# Tuning a minibinder against a DUF3108 protein

The target is a DUF3108 domain-containing protein from the Flavobacteriaceae. Its binding site spans several β-strands and their neighbouring loops, where hydrophobic and charged side chains lie close together.

Target sequence: MKLITTFLFLIFSAALYSQLDQLDGEYYLEMGNKETKLIEYTLTLHKNGTFYFHSYEHQIKGIPSKIHTYGKGRWSLKDKVVSFFTNKGQDFDERYTLDFYKTKARFITKHPRDKSGRIIKTRLKFFESEIFWIKGIELFKK

The binder is a 93-residue miniprotein that meets this site with two helices.

Starting sequence: GAEEIRAEIAELKQQRVALPAAYATKTPQFPSDLPEIKEQIAGEKSKKEKQKLIDLYKFDQMRFKRLLESTPVVMARILRDLPEARAALAAAQ

The two are predicted to dock like this:
Amino acid sequence: MKLITTFLFLIFSAALYSQLDQLDGEYYLEMGNKETKLIEYTLTLHKNGTFYFHSYEHQIKGIPSKIHTYGKGRWSLKDKVVSFFTNKGQDFDERYTLDFYKTKARFITKHPRDKSGRIIKTRLKFFESEIFWIKGIELFKK
Amino acid sequence: GAEEIRAEIAELKQQRVALPAAYATKTPQFPSDLPEIKEQIAGEKSKKEKQKLIDLYKFDQMRFKRLLESTPVVMARILRDLPEARAALAAAQ
Repeated sequence: MKLITTFLFLIFSAALYSQLDQLDGEYYLEMGNKETKLIEYTLTLHKNGTFYFHSYEHQIKGIPSKIHTYGKGRWSLKDKVVSFFTNKGQDFDERYTLDFYKTKARFITKHPRDKSGRIIKTRLKFFESEIFWIKGIELFKK
Repeated sequence: GAEEIRAEIAELKQQRVALPAAYATKTPQFPSDLPEIKEQIAGEKSKKEKQKLIDLYKFDQMRFKRLLESTPVVMARILRDLPEARAALAAAQ
């Protein structure tokens, strides 16, 4: 009885830790190319619950031709939904202007028990935000 | 306190400054941006590179549409919140 209970707890705990280890890190999306127009999005989720977001756009005929935009704050995970939070007195300045308040993304990864040869890239898919362009975007873990 | 309210006012001012600049860099270029990308798609011989440009074209179309639809709402929120924060600061001093 106790040995089986201890074994089940260890299996359950290991599965939880494995999922958390897959979440933090750097997520990326690139569109277009350098010859015409390039858009790069990078989101970094830190284990300590903070995040940084970087948008880079390079448009040869743009004025300016290179645009950098940044966001930062904190994140949390509940039921595979990552919620983003910002502190008005702490997370904004002349560089960090993107407000991730009320932004949510679904964490998508291959289920540990999925034995198929199916490729499921680990990614975050945004489904809610006040940032007008972010909903529907998928950022893939590097 | 007053320090927290001053931080909120600074944040709202920053959001207000950032929104028009982002809007200006996207909106005036929509017709010329999309035809240029479309021309590059037609001339691109690599199937992989052509698909990257198609994805960019669709994304820029979607962003431009959403920018036009969202800008009045976001600006209205900033314009509402900034006077309220300024009034709160005046009351706290």

All structures and binding outcomes here are computer predictions, not laboratory measurements. Each trial makes one or more substitutions in the template, the best binder so far, and is judged against it.

## 1. What does D60E/R63N do to helix 2?

Predicted affinity decreases, and the template stays. Binder Glu60 keeps the salt bridge that Asp60 makes with target Lys37. Binder Asn63 lies against target Phe132 and Trp133, but lacks arginine's salt bridge to target Glu57. That missing charge pair may outweigh a new hydrogen bond from binder Lys26 to target Tyr41, though either substitution could contribute.

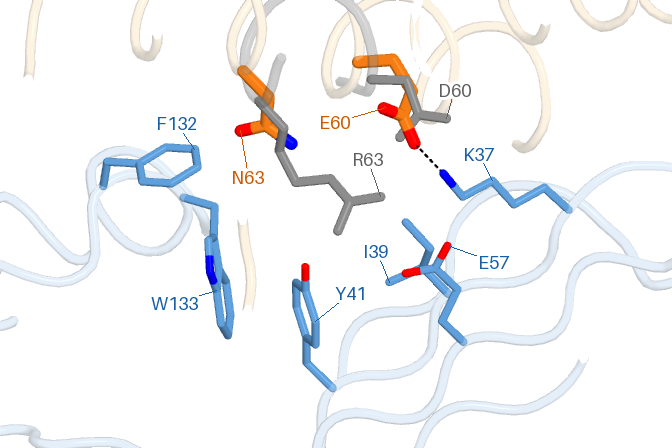
D60E/R63N near target Lys37, Glu57, Phe132 and Trp133, with old side chains in gray, new ones in orange and target residues in blue. Each close-up shows one of several predicted models, with close polar atoms joined by dashes; the text follows the consensus of the predictions, so the two can differ.

## 2. How does Q15R/E49I/L56F fare?

The trio sharply decreases predicted affinity and is dropped. In the template, binder Leu56 nestles against target Gly32, Lys37 and Ile39, whereas binder Glu49 only grazes the target and Gln15 has no lasting contact. A rigid phenyl ring may fit poorly in leucine's space, but the variant has no reliable modelled placement to confirm this.

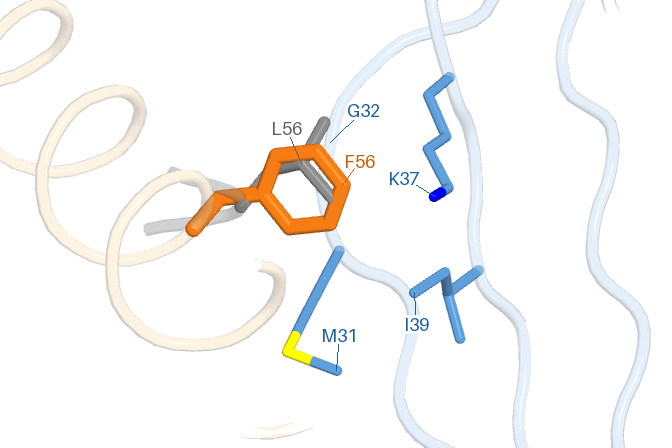
L56F beside target Met31, Gly32, Lys37 and Ile39.

## 3. What happens with E36W on helix 1?

Predicted affinity increases, and E36W joins the template. Binder Glu36 forms a salt bridge with target Lys61; tryptophan instead rests on target Thr36, Ile60 and Lys61. Covering the nonpolar parts of these loop residues with a broad ring is plausibly worth more than the charge pair. Elsewhere, binder Glu49 gains a hydrogen bond to target Asn33, while nearing the like charge of target Glu35.

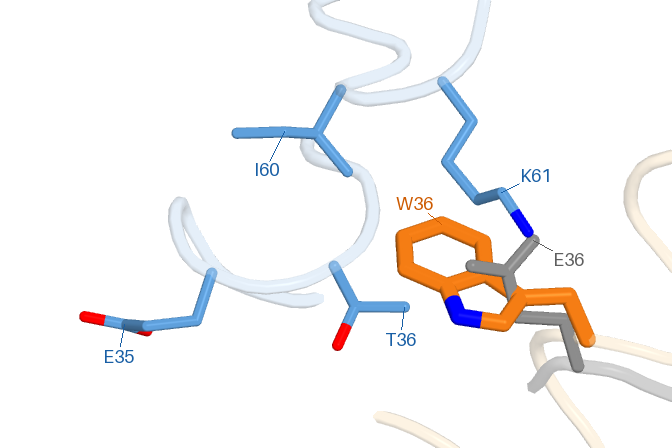
E36W with target Glu35, Thr36, Ile60 and Lys61.

## 4. Does shortening an acid with E11D matter?

Predicted affinity is essentially unchanged, so the template keeps Glu11. Neither side chain makes a sustained target contact from this helix 1 position, which probably explains why removing one methylene has so little effect.

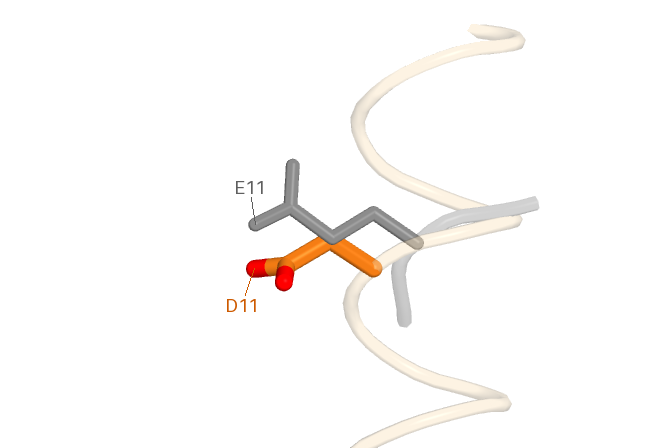
E11D, with the old binder overlaid on the new pose and no target residue near enough to draw.

## 5. What comes of adding an amide with A22Q?

The substitution leaves predicted affinity about level and is not kept. Glutamine offers more reach than alanine and can form hydrogen bonds, but in this variant it finds no consistent partner on the target, just as binder Ala22 finds none.

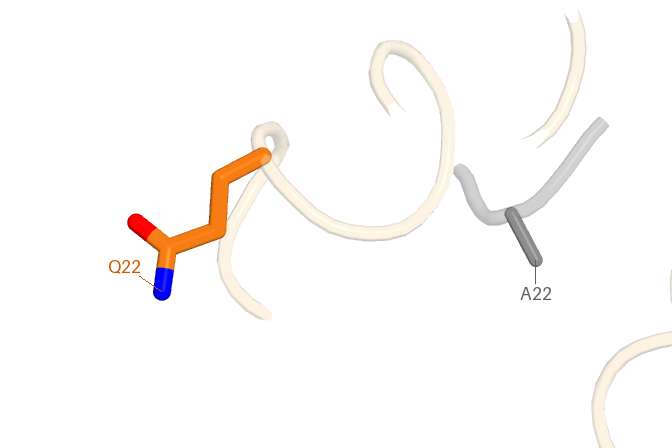
A22Q, with the old binder superimposed on the new pose and no target residue within drawing range.

## 6. How does the interface respond to F59K?

Predicted affinity decreases steeply, and Phe59 stays in the template. From helix 2, its ring covers target Met31, Ile39, Tyr41 and Ile137, a hydrophobic patch on the strands. The lysine variant cannot be placed with confidence. A likely reason is that it removes the ring's packing and brings a charge to a surface poorly equipped to compensate for it.

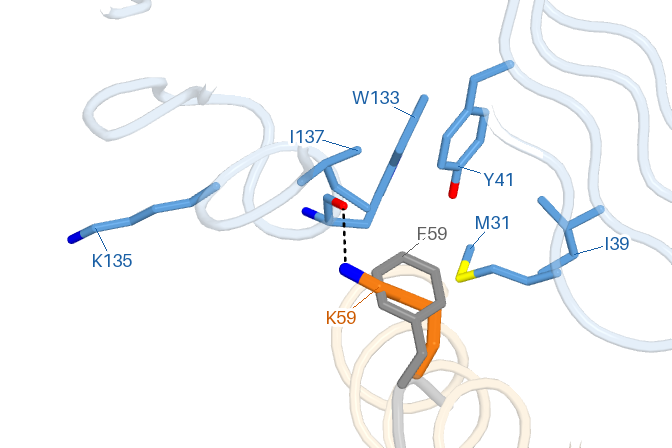
F59K among target Met31, Ile39, Tyr41 and Ile137.

## 7. What does exchanging aromatics with W36Y do?

Little changes in predicted affinity, and the template retains Trp36. Binder Tyr36 still lies against target Thr36 and Lys61, although it misses target Ile60. These loops seem to accept either aromatic ring.

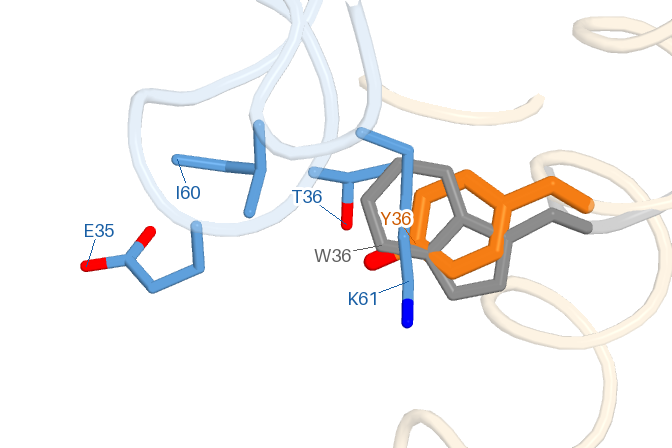
W36Y next to target Glu35, Thr36, Ile60 and Lys61.

## 8. Where does D33E/F59R lead?

It brings a large decrease in predicted affinity and is set aside, with no dependable model of the complex. D33E lengthens the binder acid that pairs with target Lys37, while F59R puts another positive charge over the hydrophobic strands. The resemblance to F59K makes arginine the likelier cause.

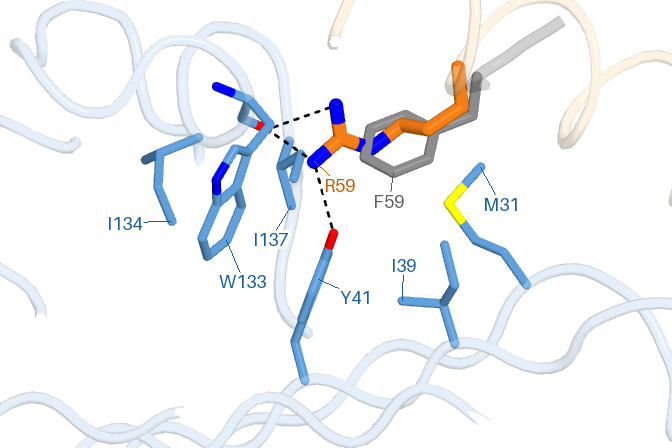
F59R facing target Met31, Ile39, Tyr41 and Ile137.

## 9. What is the effect of E49S/F59V/R63D?

Predicted affinity decreases greatly, leaving the template as it is. No convincing bound arrangement emerges, so the old contacts are the only guide. The substitutions replace the hydrogen-bond partner of target Asn33, shrink the side chain covering the hydrophobic patch, and reverse the charge facing target Glu57. The latter two look costly, but their shares cannot be separated.

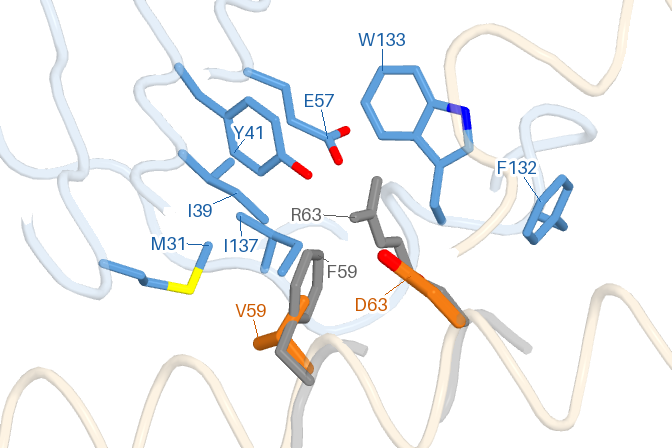
F59V/R63D with target Met31, Ile39, Tyr41, Glu57, Trp133 and Ile137.

## 10. What does D33E do alone?

Predicted affinity holds roughly steady, and the template keeps Asp33. Binder Glu33 preserves the salt bridge to target Lys37 and adds packing against that lysine and target Gln59. Since the longer acid is tolerated, the loss in trial 8 points to F59R.

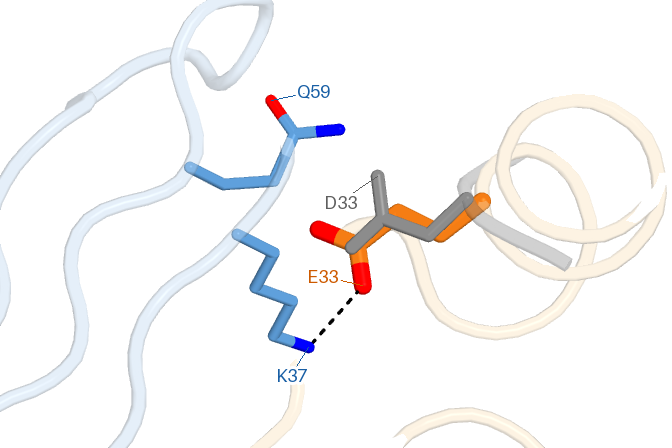
D33E alongside target Lys37 and Gln59.

## 11. How does A22Q/Q29D compare?

The pair increases predicted affinity, and both substitutions enter the template. On helix 1, binder Gln29 only brushes target Ile63, whereas Asp29 hydrogen-bonds to its backbone, a job that suits a short carboxylate. Binder Pro28 also settles against that isoleucine. Binder Gln22 merely skims target Phe132, and A22Q alone is neutral in trial 5, so Q29D probably drives the gain.

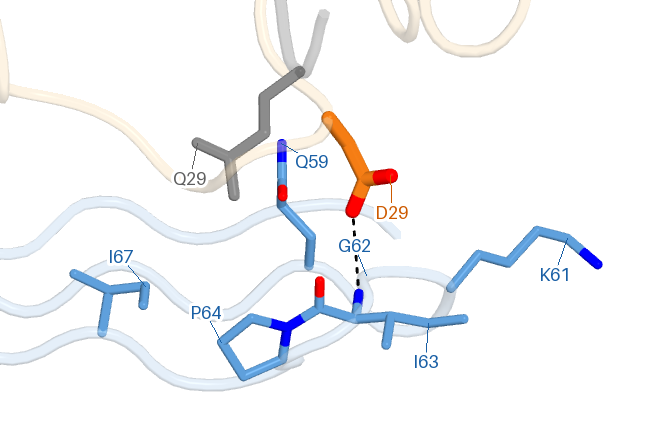
Q29D near target Gln59, Lys61, Gly62, Ile63 and Pro64.

## 12. What follows from trimming helix 1 with I37A?

A large decrease in predicted affinity follows, so Ile37 remains in the template. It makes only glancing contact with target Lys37, and alanine makes none that lasts, which hardly explains the size of the effect. However, binder Pro28, Asp33 and Glu49 lose their respective contacts with target Ile63, Lys37 and Asn33. The isoleucine may help hold the binder in a shape that fits.

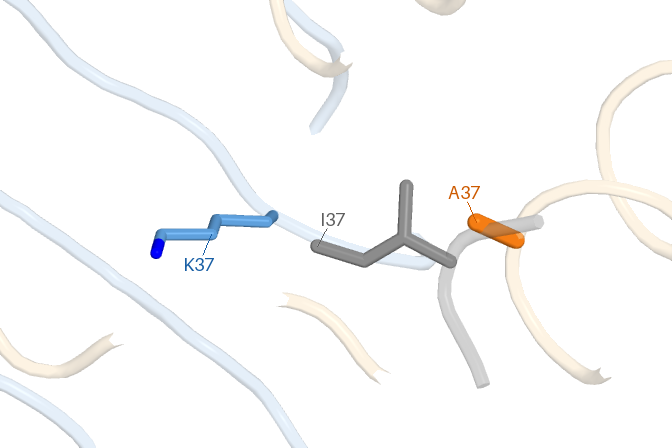
The binder's I37A beside target Lys37.

## 13. What happens with E11D/P31K/R66N?

Predicted affinity increases substantially, and all three substitutions are carried forward. The binder shifts on the target, and its Asp11 now forms a salt bridge with target Lys88. Binder Lys31, like the proline it replaces, has no stable target contact. On helix 2, Asn66 keeps arginine's hydrogen bonds to the backbone of target Phe132 and Lys135, but stops packing against that lysine.

Binder Gln22, Lys26 and Phe30 gather on target Phe132, while binder Pro28 and Lys52 give up packing on target Ile63 and Gly32. The gain may come from this new fit as a whole. No single substitution can claim it, and E11D alone is neutral on an earlier template.

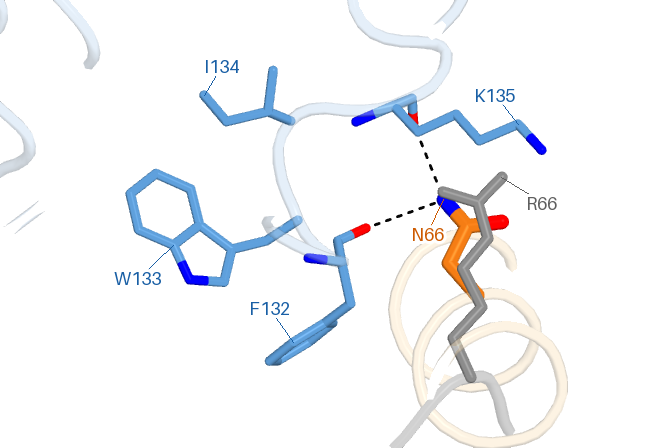
R66N with target Phe132, Trp133, Ile134 and Lys135.

## 14. How does the binder take D33E/W36G/R77N?

Predicted affinity decreases sharply, and none is kept. Binder Gly36 has no side chain to replace tryptophan's packing on target Thr36, Gln59, Ile60 and Lys61, and binder Gln40 also loses target Thr36. On helix 2, Asn77 forfeits arginine's salt bridge to target Glu130. Binder Glu33 loses target Gln59 but still pairs with target Lys37. Given trial 10, the other two substitutions are the stronger suspects.

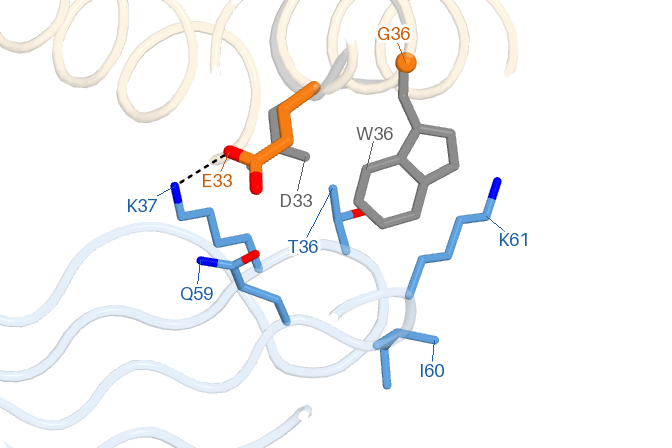
D33E/W36G near target Thr36, Lys37, Gln59, Ile60 and Lys61.

## 15. What does a larger side chain do in Q22W?

It decreases predicted affinity, so the template keeps Gln22. Both glutamine and tryptophan lie against target Phe132, and the contacts do not explain the difference. The bulky ring may be awkward where several binder residues already converge.

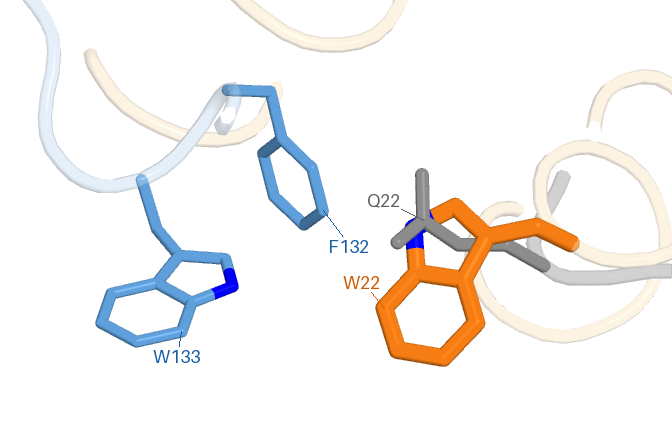
Q22W next to target Phe132 and Trp133.

## 16. What is the net result of D33N/K52T/L53I?

Predicted affinity stays about the same, as does the template. Binder Asn33 loses the salt bridge to target Lys37 and only grazes target Gln59, which binder Trp36 no longer packs against. On helix 2, Thr52 sits more firmly against target Gly32, while Ile53 has less contact with target Thr36. Gains may offset losses, but the charge at binder position 33 appears dispensable in this combination.

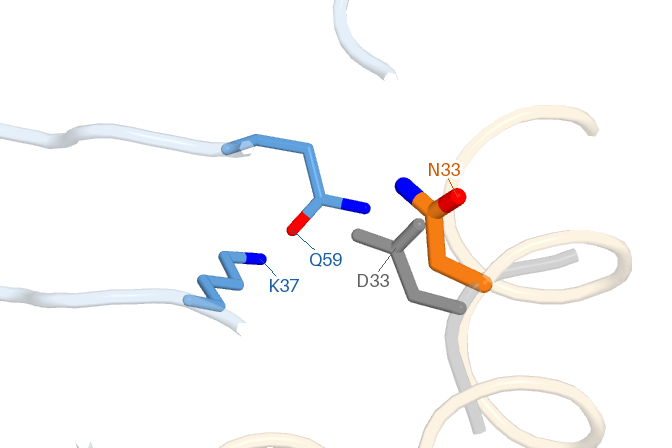
D33N with target Lys37 and Gln59.

## 17. Does Q22A/E49Q shift the balance?

There is no appreciable change in predicted affinity, and the pair is not adopted. Binder Ala22 gives up contact with target Phe132. Binder Gln49 keeps the hydrogen bond to target Asn33 without placing a negative charge near target Glu35. These effects could be small individually, or they could cancel.

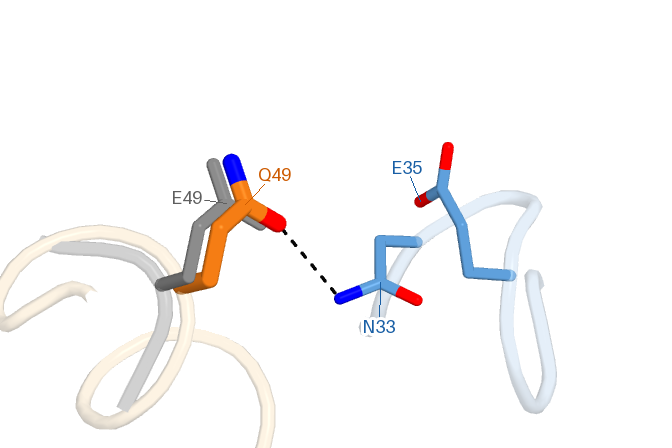
E49Q beside target Asn33 and Glu35.

## 18. How does Q40E/L67F turn out?

With this pair, predicted affinity decreases and the template stands. Binder Glu40 still meets target Thr36, and binder Phe67 still meets target Phe132. However, binder Lys26 and Asn66 lose their contacts with Phe132, including a backbone hydrogen bond. The larger ring may displace its neighbours, although the added charge at position 40 could also matter.

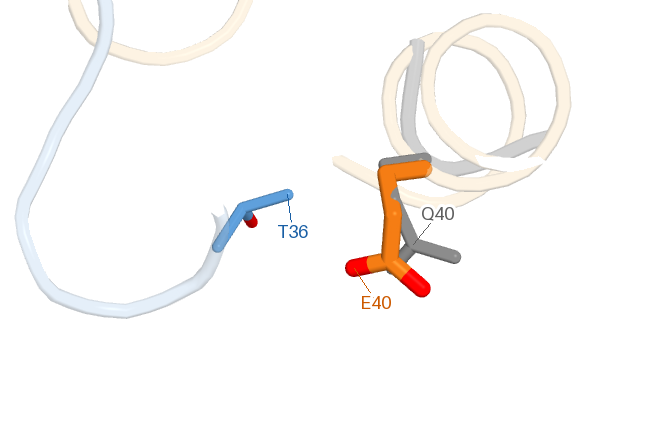
Q40E against target Thr36.

## 19. What does L56N/R77W do?

Predicted affinity decreases heavily, and the variant, which has no trustworthy modelled pose, is discarded. Binder Leu56 fits against target Met31, Gly32, Lys37 and Ile39, where a polar amide probably makes a poor substitute. Tryptophan also cannot reproduce the salt bridge from binder Arg77 to target Glu130. Either change, or both, could be responsible.

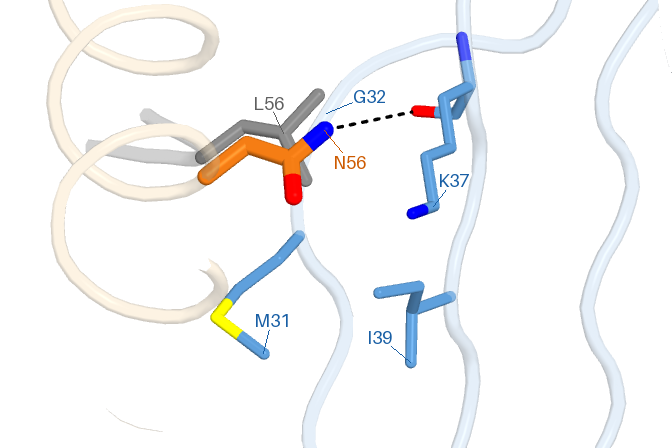
L56N among target Met31, Gly32, Lys37 and Ile39.

## The highest-ranked design

The best design overall comes from trial 13. It carries E11D/A22Q/Q29D/P31K/E36W/R66N, has a confidently modelled interface, and shows much higher predicted affinity than the start.

Final sequence: GAEEIRAEIADLKQQRVALPAQYATKTPDFKSDLPWIKEQIAGEKSKKEKQKLIDLYKFDQMRFKNLLESTPVVMARILRDLPEARAALAAAQ

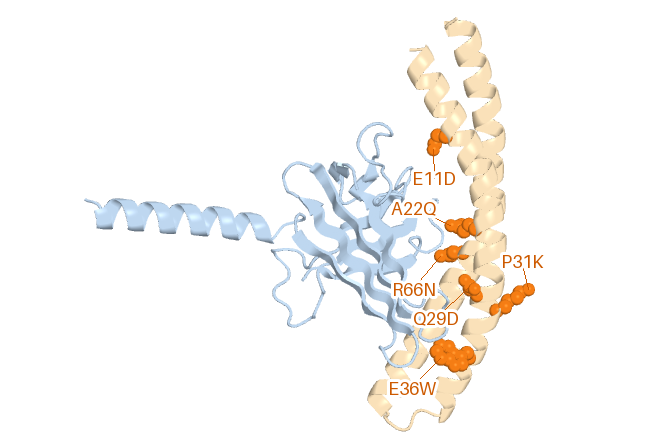
The final complex, with the target in pale blue, the binder in pale orange and side chains that differ from the start as orange spheres.

## What this target wants from a binder

The predictions favor a hydrophobic centre on helix 2: binder Phe59 over target Leu29, Met31, Ile39, Tyr41 and Ile137, with binder Leu56 alongside. Around it, binder Asp60, Arg63 and Arg77 supply opposite charges to target Lys37, Glu57 and Glu130, although these pairs are only tested in combined substitutions.

On helix 1, they favor tryptophan or tyrosine at position 36, against target Thr36 and Lys61, and isoleucine over alanine at position 37. The best model also surrounds target Phe132 with binder Gln22, Lys26, Phe30, Asn66 and Leu67, and pairs binder Asp11 with target Lys88. Binder Asp29 appears helpful when introduced, though its backbone bond is not among the final contacts. Binder positions 33 and 49 tolerate an acid or an amide in the combinations tried.

Above all, the predictions argue against a positive charge at binder position 59 and against trimming Ile37 to alanine. Combinations that replace binder Leu56, Arg63 or Arg77, or remove the ring at 36 or 59, also fare poorly, as do variants with new aromatic bulk at 22 or 67, beside target Phe132.